The target is an MqsA family antitoxin from a bacterial type II toxin-antitoxin system: MECPYCKGTLVRRKVSYTATRKEYHLIIDEVPAWVCKQCGETLFNEETVDAIQAMLREVDVRRQKLTATATA

The starting design is a 93-residue minibinder: MHFREELEALLRRIERRYRSMMRRIERRIAGAAGGGGGHRYIVIPRAALAVMMEVLALMRRRRRAALYEEEEEEERRERLRERRRRRRRLYRL

The site combines a target strand, around Tyr24 to Ile28, with a helical face running from Glu47 to Thr67. The binder pairs its own strand with the target's, rests its two helices against the helical face, and reaches toward target Phe44 with its tail. Every structure and binding outcome here is computed, and none is measured. Each candidate swaps binder residues in the reference, the best design so far.

The first candidate changes methionine 53 to tyrosine and tyrosine 91 to phenylalanine, and should bind less avidly than the reference. In the starting design, Met53 lies against target Glu47, while Tyr91 bonds backbone to backbone with target Phe44 and contacts Asn45, Glu46 and Val49. The candidate has no reliable placement, so neither swap can be singled out. Both are dropped.

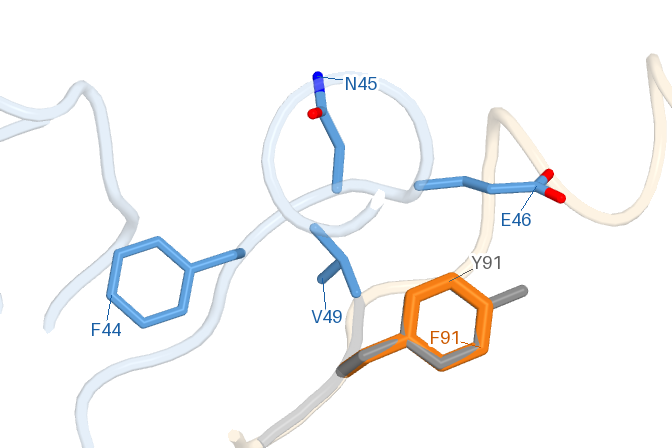
Tyrosine 91 to phenylalanine near target Phe44, Asn45, Glu46 and Val49, with the old side chain gray, the new one orange and target residues blue. Dashes in these pictures mark polar contacts in a single prediction; the discussion ignores those that don't recur across predictions.

Swapping isoleucine 29 to tryptophan is predicted to disfavor binding strongly. Ile29, on the first helix, nestles against target Val59, Arg63 and Leu66. The new complex cannot be modelled with confidence, but a plausible reading is that the indole is too bulky for this space. Isoleucine stays.

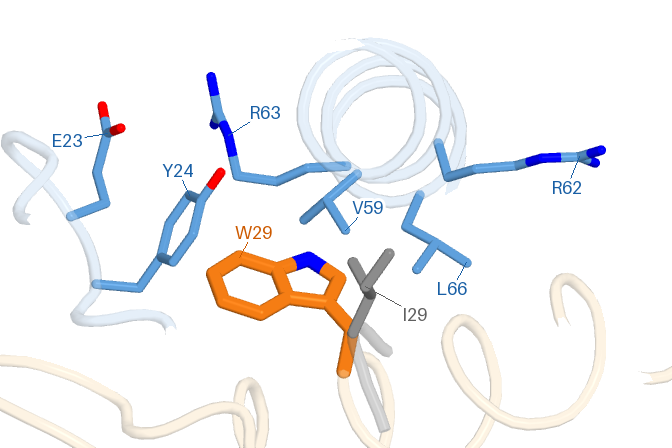
Isoleucine 29 to tryptophan, with target Glu23, Tyr24, Val59, Arg62, Arg63 and Leu66.

Isoleucine 44 to asparagine is classed as sharply reducing predicted affinity. From the binder's strand, Ile44 contacts target Leu26, Ile27, Ile28 and Met55 and forms a backbone hydrogen bond with Ile27. No dependable pose emerges for asparagine, whose polar amide probably suits these greasy neighbors poorly. The swap is rejected.

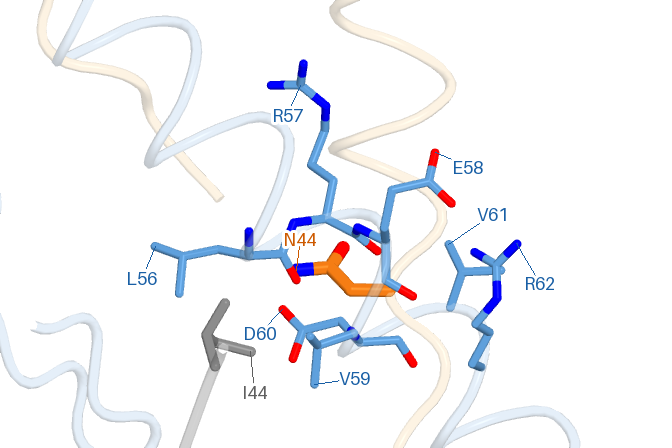
Isoleucine 44 to asparagine, laid onto the earlier design's pose, with target residues Leu56 through Arg62.

With arginine 19 to glutamine, alanine 33 to leucine and arginine 89 to alanine in place, the binder is predicted to outbind the reference. Arg19 has no steady partner, whereas Gln19 hydrogen-bonds to target Arg62. Ala33 only grazes target Arg63, but the longer Leu33 reaches Glu23 and Leu66. Position 89 stays marginal. Elsewhere, binder Ile29 and Ala32 meet target Tyr24 and binder Ile44 gains a backbone bond to Asp29, while binder Tyr18 loses its hydrogen bond to Glu58. The swaps share the credit and form the new reference.

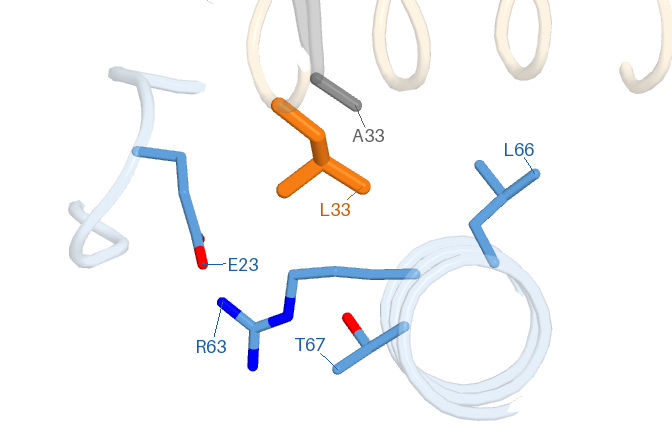
Alanine 33 to leucine, with target Glu23, Arg63, Leu66 and Thr67.

The mutant carrying alanine 32 to tyrosine and isoleucine 42 to phenylalanine should bind far less avidly than the reference. Ala32 sits against target Tyr24, and Ile42 contacts Tyr24 and Leu26 while pairing with the target's backbone. Two new rings around Tyr24 may crowd it, though no trustworthy structure confirms this. Neither is kept.

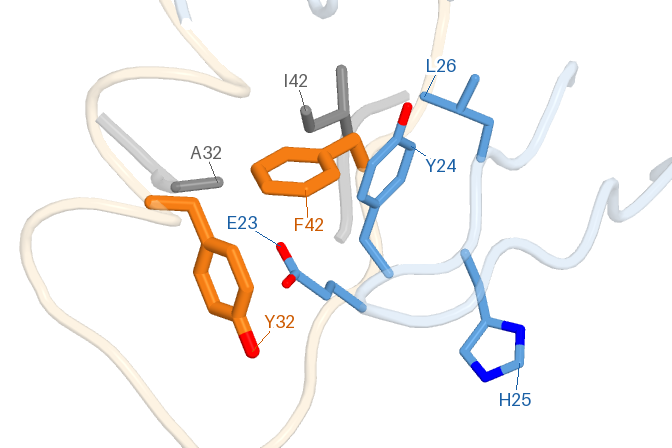
Isoleucine 42 to phenylalanine and alanine 32 to tyrosine, with target Glu23, Tyr24, His25 and Leu26.

Changing leucine 49 to alanine and leucine 90 to proline heavily disfavors modelled binding. Leu49 fills a hydrophobic patch of target Ile28, Val31, Ala51 and Met55, and Leu90 touches target Met1, Trp34, Leu43 and Asn45. The candidate's placement is uncertain, and either lost leucine could be responsible. The reference stands.

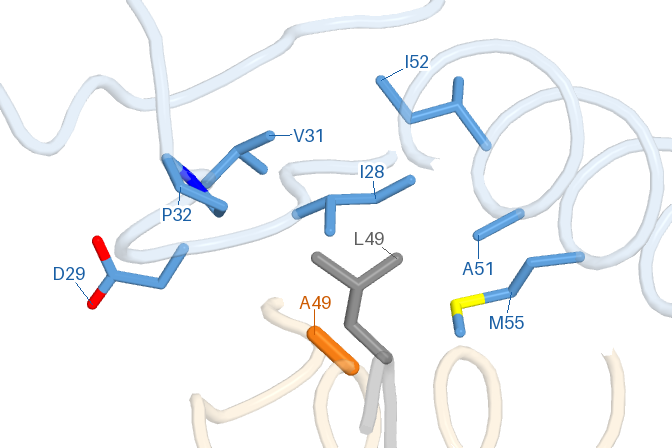
Leucine 49 to alanine, with target Ile28, Asp29, Val31, Pro32, Ala51, Ile52 and Met55.

Isoleucine 42 to leucine, together with alanine 48 to leucine, is classed as lowering predicted affinity. Leu42 retains the backbone bonds and the contact with target Tyr24 but loses Leu26. Leu48 presses on target Met55, which alanine only brushes. Strands tend to prefer beta-branched residues, so position 42 may be the cause, but the swaps are not separated here. Both are discarded.

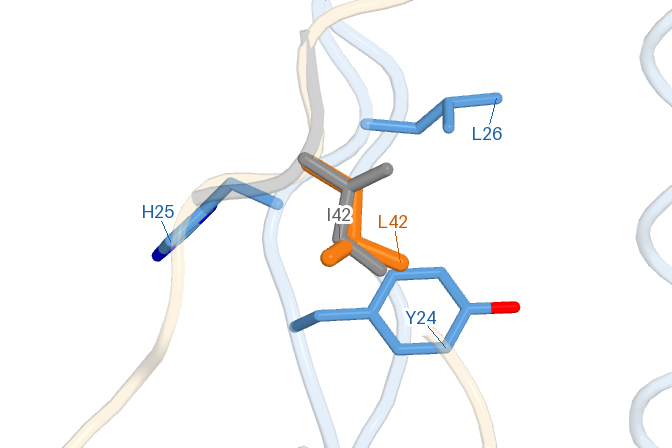
Isoleucine 42 to leucine, with target Tyr24, His25 and Leu26.

With alanine 48 to isoleucine in place, the binder appears to match the reference in predicted binding. Ile48 also makes fuller contact with target Met55, while binder Arg40 gains target Tyr24 and binder Val43 loses Ile27. Extra bulk here seems to buy nothing, and alanine stays.

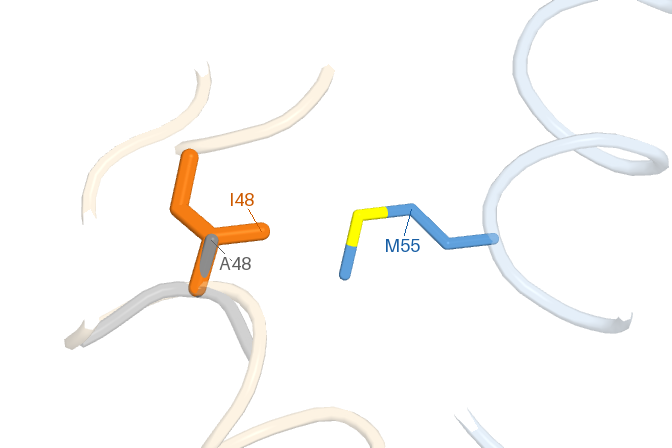
Alanine 48 to isoleucine, beside target Met55.

The mutant with valine 43 to isoleucine and leucine 49 to alanine should bind much more weakly than the reference. Val43 rests on target Ile27, and Leu49 occupies the hydrophobic patch. No convincing pose results. Suspicion falls on Ala49, now common to two poor predictions, although it has not yet appeared alone. Neither swap survives.

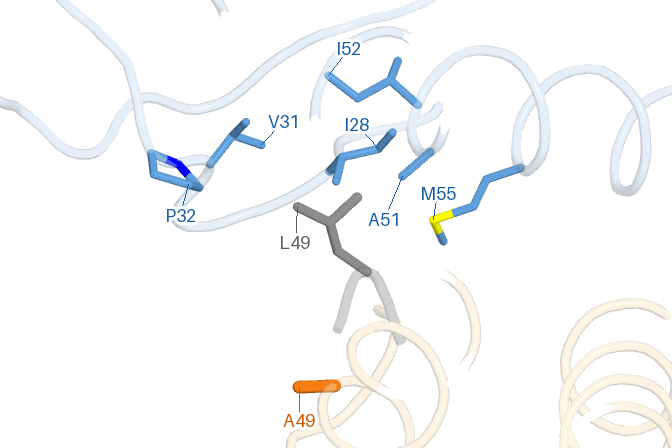
Leucine 49 to alanine, laid onto the earlier design's pose, with target Ile28, Val31, Pro32, Ala51, Ile52 and Met55.

Swapping tyrosine 18 to phenylalanine is predicted to favor binding. Both rings lie against target Glu58, and since the reference already lacks the hydrogen bond there, removing the hydroxyl may spare the cost of burying an unpaired polar group. Binder Met22 gains target Met55, binder Leu49 trades Met55 for Ile52, and binder Val43 leaves Ile27. This becomes the reference.

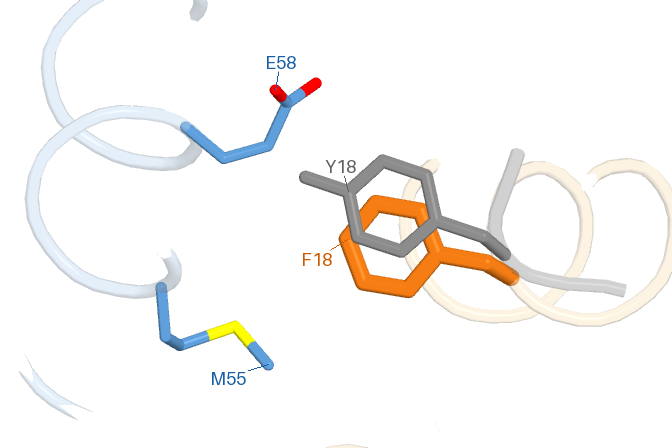
Tyrosine 18 to phenylalanine, with target Met55 and Glu58.

Glycine 34 to threonine, combined with arginine 46 to glycine, is classed as enhancing predicted affinity. Position 34 has no steady target contact either way. Arg46 forms a salt bridge with target Glu30 but also sits near the like-charged Lys14; Gly46 only skims Asp29 and Glu30. Binder Arg87 and Leu90 also lose contacts. Relief of repulsion may help, but the contacts do not fully explain the gain. Both swaps join the reference.

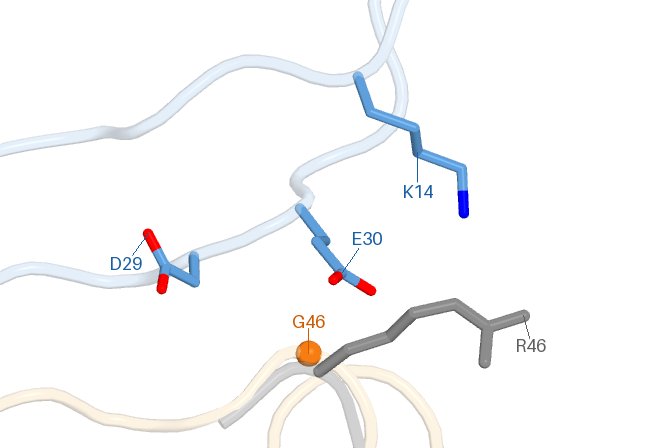
Arginine 46 to glycine, with target Lys14, Asp29 and Glu30.

With leucine 49 to alanine as its only swap, the binder is predicted to fall far short of the reference. Leucine contacts target Ile28, Val31, Ala51 and Ile52, whereas alanine scarcely reaches Ile28 and Met55. New contacts elsewhere do not compensate. This isolates the leucine's importance, probably as the side chain that fills the patch, and it stays.

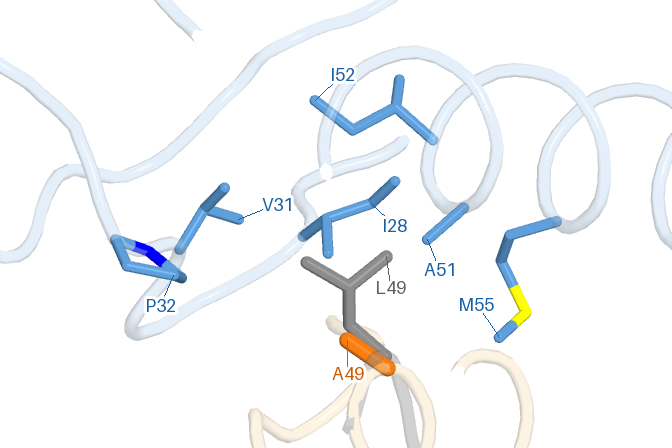
Leucine 49 to alanine, with target Ile28, Val31, Pro32, Ala51, Ile52 and Met55.

The mutant with isoleucine 29 to leucine, alanine 57 to serine and glutamate 71 to leucine should bind about as well as the reference. Leu29 keeps target Tyr24 and Val59 but gives up Arg63 and Leu66, which binder Glu26 now reaches in the case of Leu66. Positions 57 and 71 have no steady target partners. Position 29 seems to accept a similar-sized aliphatic residue, but the reference is unchanged.

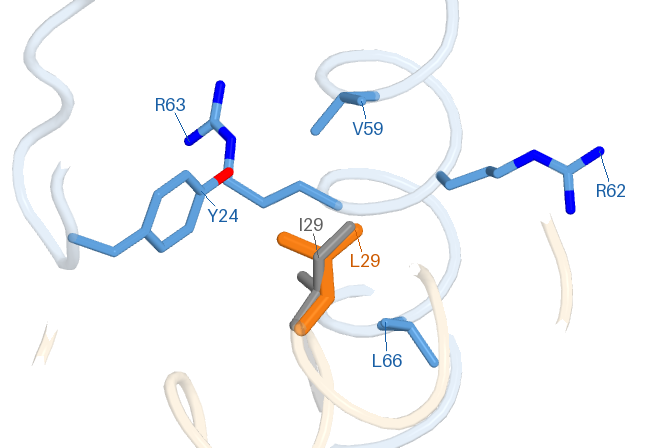
Isoleucine 29 to leucine, with target Tyr24, Val59, Arg62, Arg63 and Leu66.

Changing isoleucine 42 to valine, leucine 49 to alanine and leucine 56 to alanine strongly disfavors computed binding. Val42 preserves the strand contacts, but Ala49 withdraws from the patch, and Ala56 only grazes target Asp50 where leucine covers Asp50 and Ala51. New salt bridges from binder Arg60 to target Glu47 and Asp50 bring no rescue. Ala49 alone could account for the drop. All three swaps are rejected.

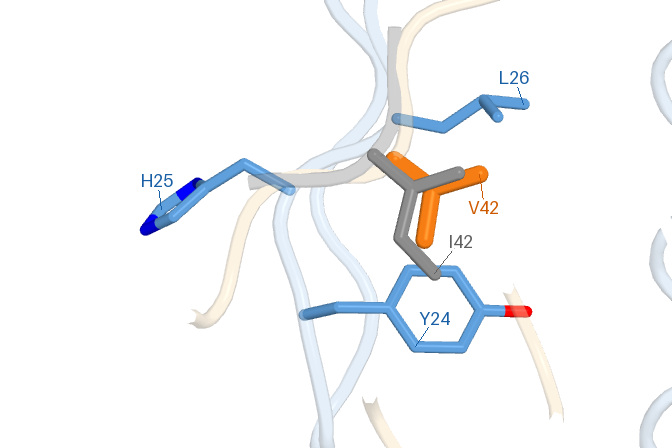
Isoleucine 42 to valine, with target Tyr24, His25 and Leu26.

Isoleucine 42 to valine, methionine 53 to isoleucine and arginine 88 to alanine are together classed as neutral for predicted affinity. Val42 holds target Tyr24, Leu26 and the backbone bonds, consistent with a preference for beta branching. Ile53 touches target Ala51 just as methionine does, and position 88 has no steady contact. Nothing is carried forward.

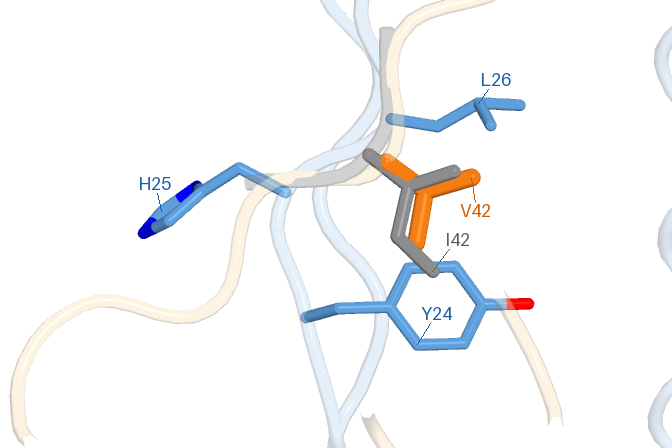
Isoleucine 42 to valine, beside target Tyr24, His25 and Leu26.

With arginine 23 to aspartate and isoleucine 42 to valine in place, the binder is expected to match the reference. Asp23 turns a glancing contact with target Arg62 into a salt bridge, and Val42 again preserves the strand contacts. The bridge may add little because binder Gln19 and Glu26 already engage that arginine. The reference is retained.

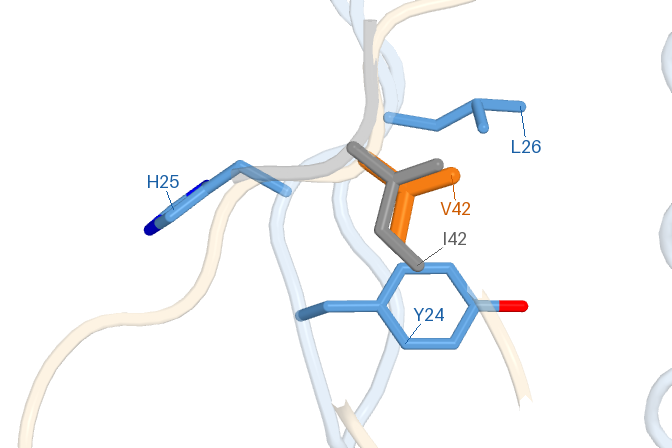
Isoleucine 42 to valine, against target strand residues Tyr24, His25 and Leu26.

The best design overall, predicted to bind far better than the start, carries Phe18, Gln19, Leu33, Thr34, Gly46 and Ala89: MHFREELEALLRRIERRFQSMMRRIERRIAGALTGGGGHRYIVIPGAALAVMMEVLALMRRRRRAALYEEEEEEERRERLRERRRRRRALYRL

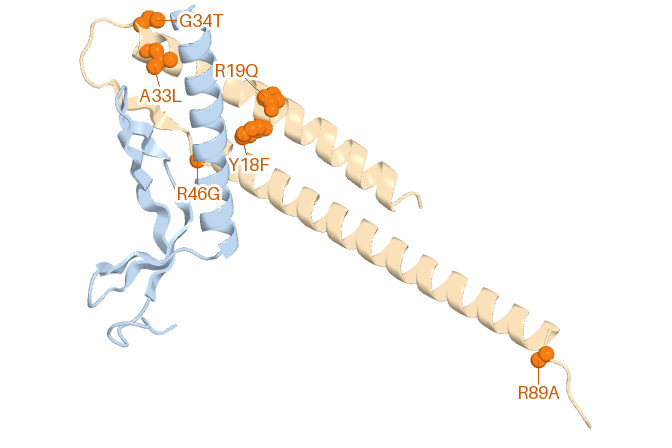
The final complex, with the target pale blue, the binder pale orange and side chains that differ from the start as orange spheres.

For this target, the predictions favor a binder strand paired with the backbone at His25, Ile27 and Asp29, backed by hydrophobic side chains. On the binder, they favor leucine at 49 for the patch around target Ile28 and Val31, isoleucine at 44, isoleucine or valine at 42, and isoleucine or leucine at 29. Phenylalanine is preferred to tyrosine at 18, beside target Met55 and Glu58. Gln19 facing target Arg62, Leu33 reaching Leu66, and Gly46 near Lys14 belong to favored combinations, without individual proof. The predictions argue against shrinking binder position 49, making 44 polar or putting tryptophan at 29, and against aromatic rings at 32 and 42 together. Added salt bridges show no clear predicted benefit and do not make up for lost hydrophobic packing.